A proline in a loop near the end of the target chain marked one edge of this binding site. From there the site ran across a group of strands bearing hydrophobic, polar and charged side chains. The target was a C2 domain-containing protein from Pentapetalae (the sequence may cover only one domain), and the binder was a 72-residue helical minibinder.

Target sequence: MDNLLGLLRVRVRKGINLAVRDTISSDPYVVLTMGQQKLKTRVVKNNCNPEWNDELTLSITDVNVPITLTVYDRDTLTVDDKMGDAEIDIKPYTESLKMGSENLPNGCVVKRVQPSKTNCLSDESCCVWNNGKIVQDMCLRLRNVECGEVVLQIEWIDLPGRKAFSNES

Starting binder sequence: QYNKDRDKYIEKLIKKALKEEGIEFTEEEFEEFKKVMKSVISVGEKNGRFDKEQIKQLEEQVKMIVKAMKNQ

Modelled complex:
């Protein structure tokens, strides 16, 4: 029986320099996939630097299930073309959630995650304490495409009366 | 206006899930669940563009959360 650990809010902010697939225009949207869950942003028409500013919330039963982000170009006549993909690695983030919240000031960096061969980060990504929560801003370099990045933020949402990750003292 | 419509929609989803699962919430549990659900559906409400598949996934997500809260 799968037990729900909590929720992961993914704020899909914007795309940067997304690769053109049609000669006329690009109408990008983002799909997050995790197991059977498939969540989509709105479509931003005719823009390779879209600002989606959508929030997509995943139910997390197993932190080891990969989270895939794929950017598509909406095509009304044919199958939508892919504009690249990436994985969202949440393990450093969930490790940061286990750290105590001992009167940290807002803006305090709890963990710094560097770009590596095993993640899709294009720049240093920090887990930051803010108003009783840790958030992580990420810029992901898209794979299987010649260019493009997606900027997003993740935030854990505990179920009421429950903390999924704790180094309780 | 829009926040009022969202709140009504959230309450409808919660009540539907509770009925389908045969679960009862106290008033306190219900209010806590509403706060969680505001974070879950804010994007869909804001954009007004949940398609049929996304609505179905949202309904399943609500049921999962309801069961988790009562099986604590």
């Amino acid at each position: 029986m799968d037990n729900l650990l909590g929720l992961l809010r993914v704020r899909v902010r914007k795309g940067i320099n997304l690769a053109v697939r049609d000669t006329i225009s690009s109408d990008p949207y983002v799909v997050l996939t995790m197991g059977q869950q498939k969540l989509k942003t709105r479509v931003v028409k005719n823009n390779c630097n879209p600002e989606w500013n959508d929030e997509l919330t995943l139910s997390i039963t197993d932190v080891n299930v990969p989270i895939t982000l794929t950017v598509y170009d909406r095509d009304t006549l044919t199958v939508d073309d892919k504009m690249g993909d990436a994985e969202i690695d949440i393990k450093p983030y969930t490790e940061s959630l286990k750290m105590g919240s001992e009167n940290l000031p807002n803006g305090c960096v709890v963990k710094r995650v560097q770009p590596s061969k095993t993640n899709c980060l294009s720049d240093e990504s920090c887990c930051v304490w803010n108003n009783g929560k840790i958030v992580q801003d990420m810029c992901l370099r898209l794979r299987n495409v010649e260019c493009g990045e997606v900027v997003l933020q993740i935030e854990w949402i505990d179920l009421p009366g429950r903390k999924a990750f704790s180094n309780e003292s | 206006q829009y926040n009022k419509d969202r709140d009504k929609y959230i309450e409808k989803l919660i009540k539907k899930a509770l009925k389908e699962e045969g679960i009862e919430f106290t008033e306190e549990e219900f209010e806590e669940f509403k706060k969680v659900m505001k974070s879950v559906i804010s994007v869909g409400e804001k954009n007004g563009r949940f398609d049929k598949e996304q609505i179905k996934q949202l309904e399943e997500q609500v049921k999962m959360i309801v069961k988790a809260m009562k099986n604590q």

All structures and effects described here came from computational prediction, not from measurement.

In the starting model, binder helices 2 and 3 faced the target. Binder E32, V36 and M69 lay against that proline, P160, while binder M64, I65 and A68 covered target L4. Binder Q61 hydrogen-bonded to the target strand carrying T57 and S59, and D51, in the loop between the two helices, formed a salt bridge with target K40. Each variant was built on and compared with the template, meaning the best design up to that point.

## Variant 1: positions 51 and 69

With D51->Y and M69->I, predicted binding was weaker. The tyrosine removed the negative charge that had paired with target K40, and the isoleucine put a shorter, branched side chain where methionine had reached target P160. Either could have been costly, but the variant could not be placed reliably on the target. Neither substitution was kept.

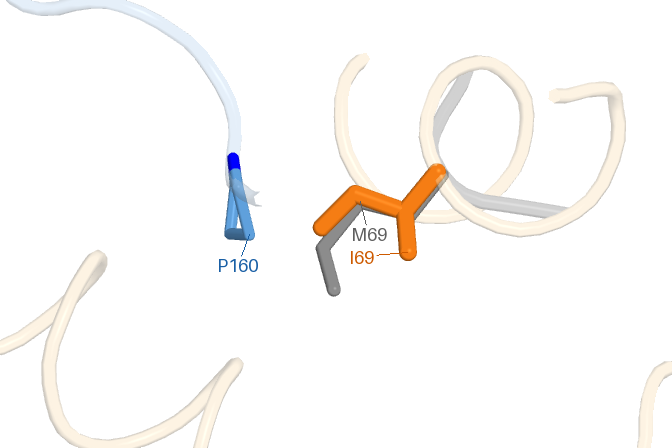
M69->I beside target P160, with the old side chain in gray, the new one in orange and target residues in blue. Only one of the repeated predictions is pictured each time, with dashes for its possible hydrogen bonds; only those that persist from model to model count as bonds in the text.

## Variant 2: positions 61 and 65

Q61->H and I65->P made predicted affinity fall sharply. In the template, Q61 hydrogen-bonded to the backbone of target T57 and to S59, and I65 rested on target L4 and L7. No dependable binding mode emerged for the variant. Proline cannot donate a backbone hydrogen bond and may have distorted helix 3, while histidine may have missed the glutamine's partners.

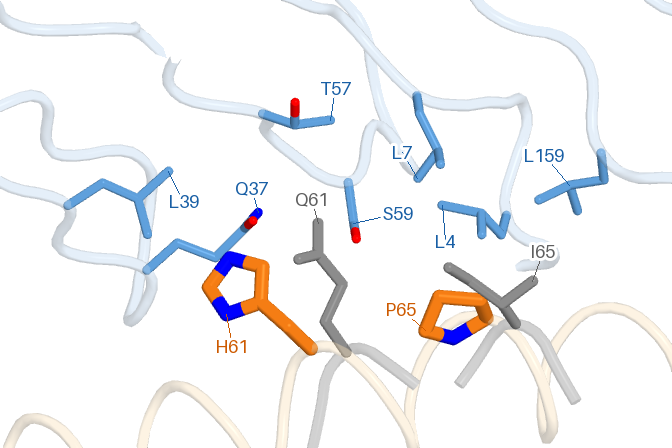
Q61->H and I65->P, shown with target residues including L4, L7, T57 and S59.

## Variant 3: positions 42 and 61

Pairing S42->T with Q61->R gave weaker predicted binding. Binder S42, on helix 2, had only grazed target E55, so the lost hydrogen bonds of Q61 seemed the likelier cause. This remained an inference, since the substitutions came together and the resulting complex was uncertain.

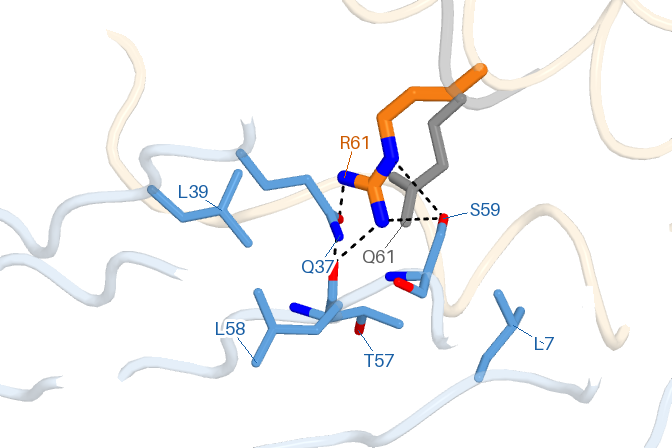
Q61->R near target L7, Q37, T57 and S59.

## Variant 4: position 48

G48->R left predicted affinity about the same. The loop glycine had no consistent contact, whereas the arginine formed a salt bridge with target D54 and a hydrogen bond to the backbone of target K40. Binder S39 and Q72 also gained packing, but neighboring R49 came away from target R42. The new contacts brought no net benefit, and the substitution was not carried forward.

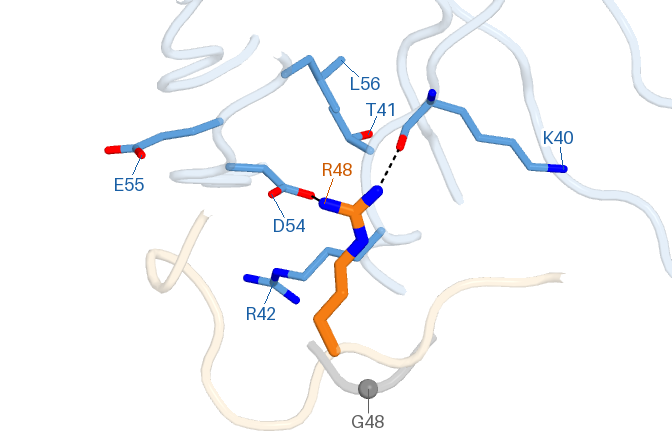
G48->R with target K40, R42, D54 and their neighbors.

## Variant 5: positions 49 and 61

Predicted binding for R49->Y with Q61->W was much weaker. Loop residue R49 had lain against target R42, and the tryptophan put a large, rigid ring where Q61 had bonded to the target strand. Crowding there was plausible, though without a trustworthy model of the complex neither substitution could be singled out.

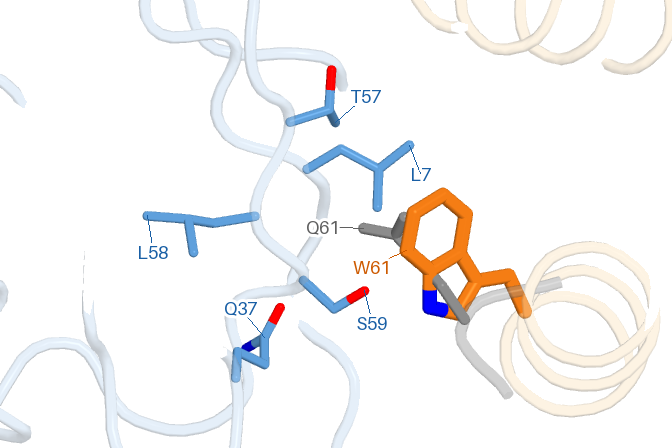
Q61->W near target L7, Q37, T57 and S59.

## Variant 6: positions 36 and 65

V36->F and I65->Q produced no appreciable change in predicted affinity. Where valine had packed against target P160, phenylalanine also reached L7, I157 and L159. The glutamine, however, only brushed target L4, giving up the isoleucine's packing on L4 and L7. Binder V40 moved from target T57 toward L7 and I157, and binder S39 lost its hydrogen bond to target R9. Better hydrophobic coverage from helix 2 may have offset poorer coverage from helix 3. The template stayed as it was.

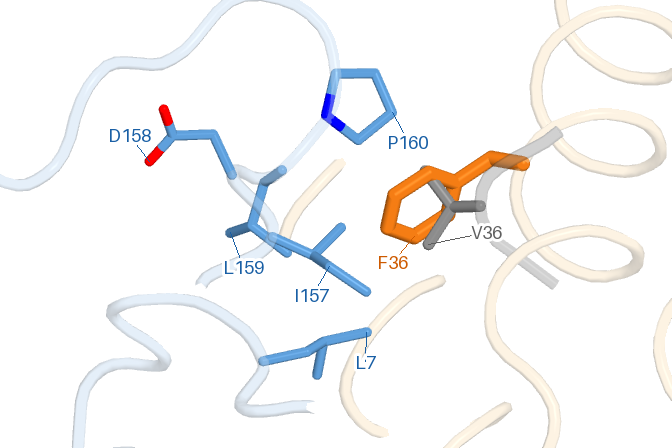
V36->F with target L7, I157, D158, L159 and P160.

## Variant 7: positions 53 and 61

After E53->P and Q61->K, predicted affinity fell steeply. Binder E53, early in helix 3, had been in marginal contact with target K38 and K40, so its replacement removed a negative charge near two lysines and constrained the backbone. Lysine at 61 could not accept hydrogen bonds as glutamine does. Both explanations were tentative, as no well-defined complex was obtained.

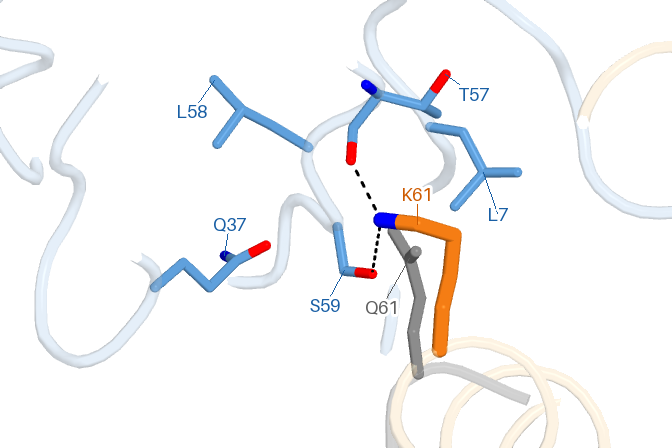
Q61->K near target L7, Q37, T57 and S59.

## Variant 8: position 61

Q61->S alone made predicted binding much weaker. The model no longer settled on a reliable placement. Serine can form hydrogen bonds, but it was probably too short to reach target T57 and S59 or to fill the space glutamine had occupied. This variant showed that a change at 61 was sufficient to upset the modelled interface.

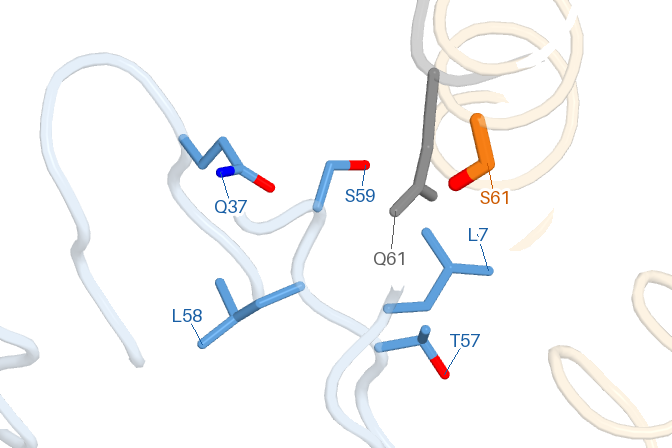
Q61->S near target L7, Q37, T57 and S59.

## Variant 9: positions 36 and 43

With V36->L and V43->R, both on helix 2, predicted binding was stronger. The leucine traded valine's packing on target P160 for light contact with L7 and the stretch from I157 to P160. The arginine kept valine's packing on target E55 and added a hydrogen bond involving the backbone, while binder R49 lost contact with target R42. A longer, positive side chain could suit this acidic spot, but the contributions were not separated. Both substitutions entered the template.

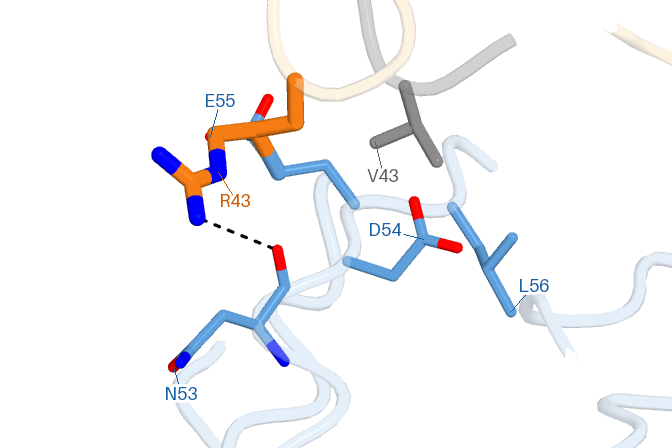
V43->R with target N53, D54, E55 and L56.

## Variant 10: position 43

R43->S made little difference to predicted affinity. The serine had no lasting contact with the target, so the interactions with E55 disappeared, while binder Q57 gained packing on target K38. The arginine's contacts therefore seemed dispensable in this template, and the preceding gain may have owed more to L36 or to removing V43. R43 was retained.

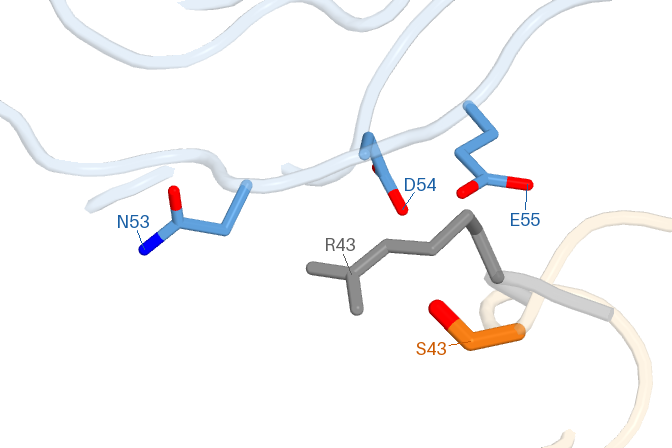
R43->S with target N53, D54 and E55.

## Variant 11: positions 61 and 65

When Q61->M was combined with I65->V, predicted affinity rose. Methionine gave up the glutamine's hydrogen bonds and packed against target L7 and T57. Valine kept the isoleucine's contacts with target L4 and L7 and added L159. Binder V40 also gained packing on target L7 and I157, though binder R43 lost its packing on E55.

The pair appeared to build a more continuous hydrophobic contact around target L7. Methionine resembles glutamine in being long, flexible and unbranched near the backbone, so fit may have mattered more at 61 than hydrogen bonding. Both substitutions were carried forward, with the credit undivided.

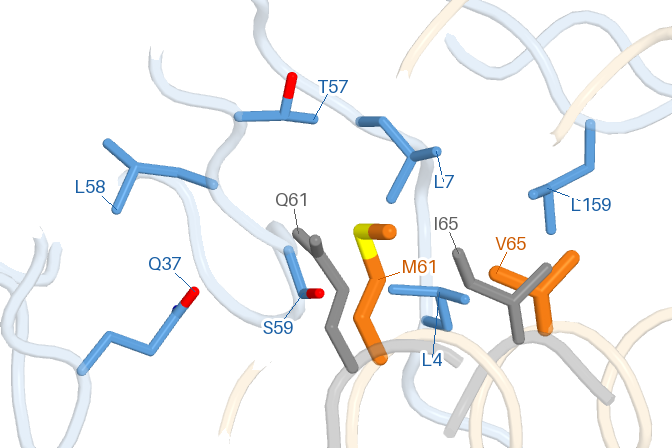
Q61->M and I65->V with target residues including L4, L7, T57 and L159.

## Variant 12: positions 51, 61 and 69

D51->P, M61->L and M69->K together gave far weaker predicted binding. They removed the salt bridge to target K40, changed the shape of the side chain on target L7 and T57, and placed a charge where methionine had met target P160. The variant had no credible docked arrangement, and any of these changes could have been responsible.

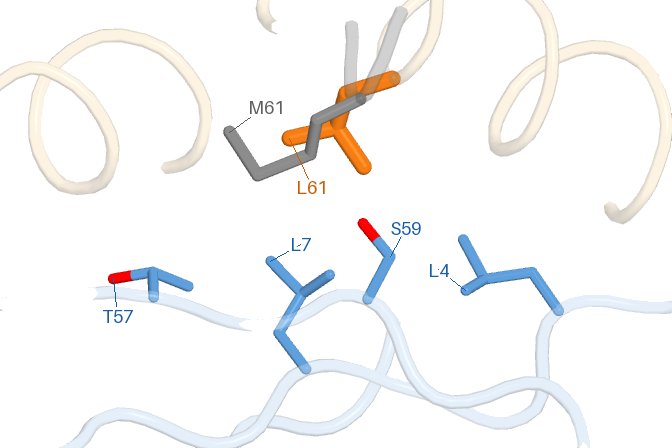
M61->L with target L4, L7, T57 and S59.

## Variant 13: positions 39, 40 and 61

The combination of S39->E, V40->Y and M61->I lowered predicted affinity greatly. In the template, S39 had a backbone hydrogen bond with target R9, V40 sat against target L7, T57 and I157, and M61 shared L7 and T57. A bulky tyrosine and a branched isoleucine may have overcrowded that area. The modelled complex was too uncertain to confirm this or to judge the glutamate.

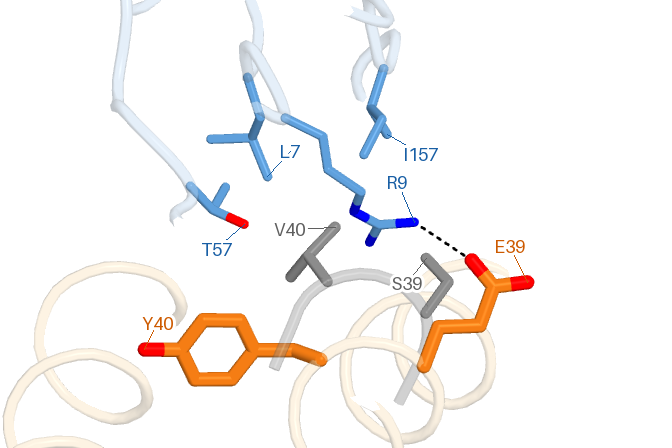
V40->Y and S39->E with target L7, R9, T57 and I157.

## Variant 14: position 66

For V66->A, predicted binding was stronger. Neither residue made consistent contact with the target, so the contacts did not explain the gain. Alanine favors helices more than valine does and may have steadied helix 3. It joined the template.

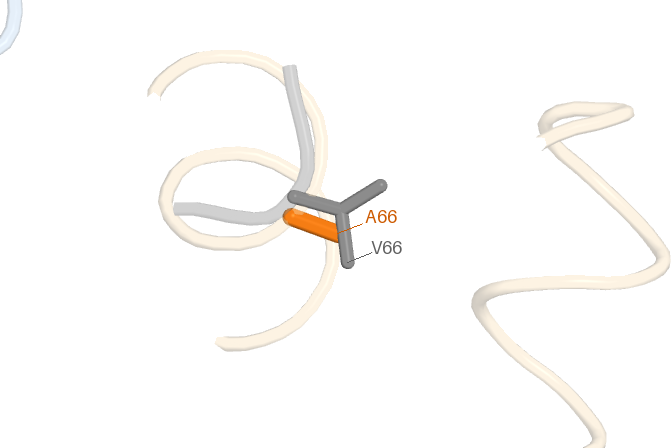
V66->A, with no target residue close enough to be drawn.

## Variant 15: position 44

Predicted affinity with G44->D was essentially unchanged. This helix 2 position had no stable target contact before or after. Binder R43 gained a salt bridge with target D54 and a hydrogen bond to the backbone of K40, and binder E32 packed on target P160, but these shifts yielded no net advantage. The glycine stayed.

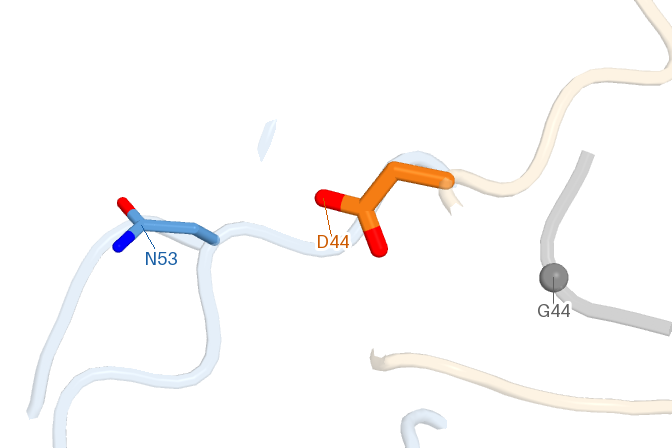
G44->D near target N53, with the old binder superimposed on the new pose.

## Variant 16: positions 32, 39 and 48

E32->A, S39->D and G48->R raised predicted affinity. Alanine packed on target P160, which the glutamate had only skimmed. Aspartate replaced the serine's backbone hydrogen bond with a salt bridge to target R9. The arginine, unlike the glycine, reached the target, bonding to the backbone of K40 and lying against R42.

Target L7 gained packing from binder L36 and lost it from V40. Binder R43 came up against target R9, a meeting of like charges that D39 may have eased. G48->R had been neutral alone in the starting design, which pointed to the other substitutions or to the changed context. All three were kept.

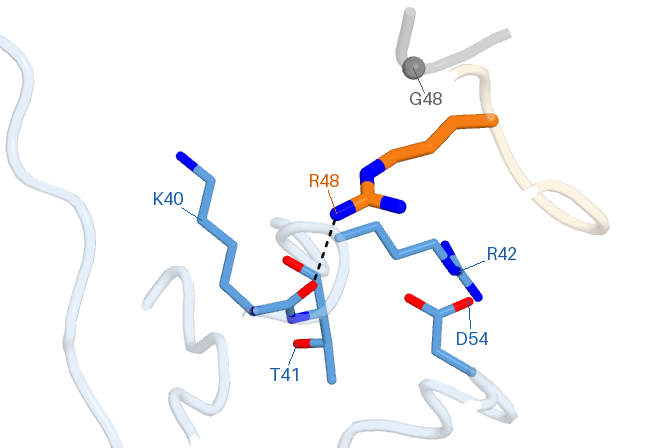
G48->R with target K40, T41, R42 and D54, with the old binder superimposed on the new pose.

## Variant 17: position 44

On this template, G44->D made predicted binding weaker. The glycine now lay at the fringe of target E55, and the aspartate lightly touched E55, L56 and T57. Binder N47 lost its hydrogen bonds to the backbone of target W52 and N53, and binder R48 left target R42. Added bulk and a negative charge beside E55 may have displaced the loop, a cost that would not have arisen in variant 15, where position 44 stood clear of the target. The substitution was dropped.

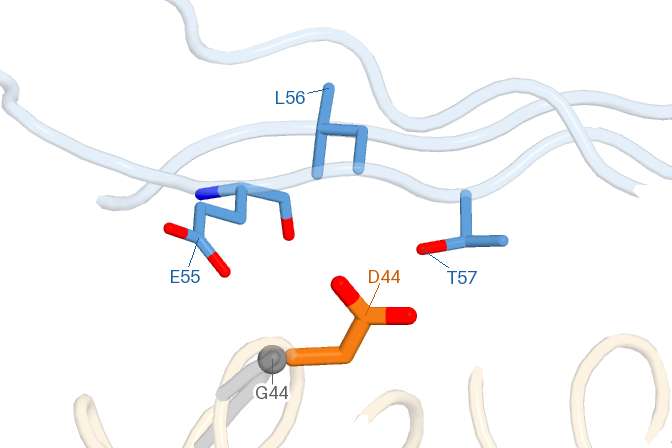
G44->D with target E55, L56 and T57.

## The resulting design

Variant 16 was the best overall, with a confidently modelled interface and much stronger predicted binding than the start. It carried E32->A, V36->L, S39->D, V43->R, G48->R, Q61->M, I65->V and V66->A.

Final binder sequence: QYNKDRDKYIEKLIKKALKEEGIEFTEEEFEAFKKLMKDVISRGEKNRRFDKEQIKQLEEMVKMVAKAMKNQ

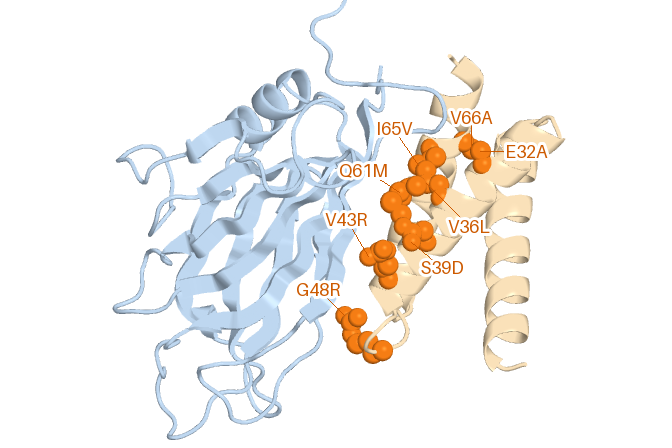
The final complex, with the target in pale blue, the binder in pale orange and side chains that differ from the start as orange spheres.

## What the predictions favored

The predictions favored nonpolar cover for target L4, L7, L159 and P160, supplied by binder A32, L36, M61, M64, V65, A68 and M69, with a compact V40 against target T57. Position 61 appeared to need a long, flexible, uncharged side chain, either glutamine or, alongside V65, methionine. Serine there was strongly disfavored, while the other replacements lost only in combinations. Away from the target, alanine was preferred to valine at 66.

On the polar side, the favored design set acidic D39 and D51 against target R9 and K40. Binder N47, R48, Q54 and Q57 hydrogen-bonded to the target backbone at K38, K40, W52 and N53. Binder R43 ended in a salt bridge with target E55, although serine had served about as well in an earlier template.

The predictions argued against aspartate at 44 once that position lay near target E55. Less certainly, because the substitutions came in groups, they also argued against prolines in helix 3, aromatic bulk at 40 or 61, positive charge at 61, and giving up D51 or M69.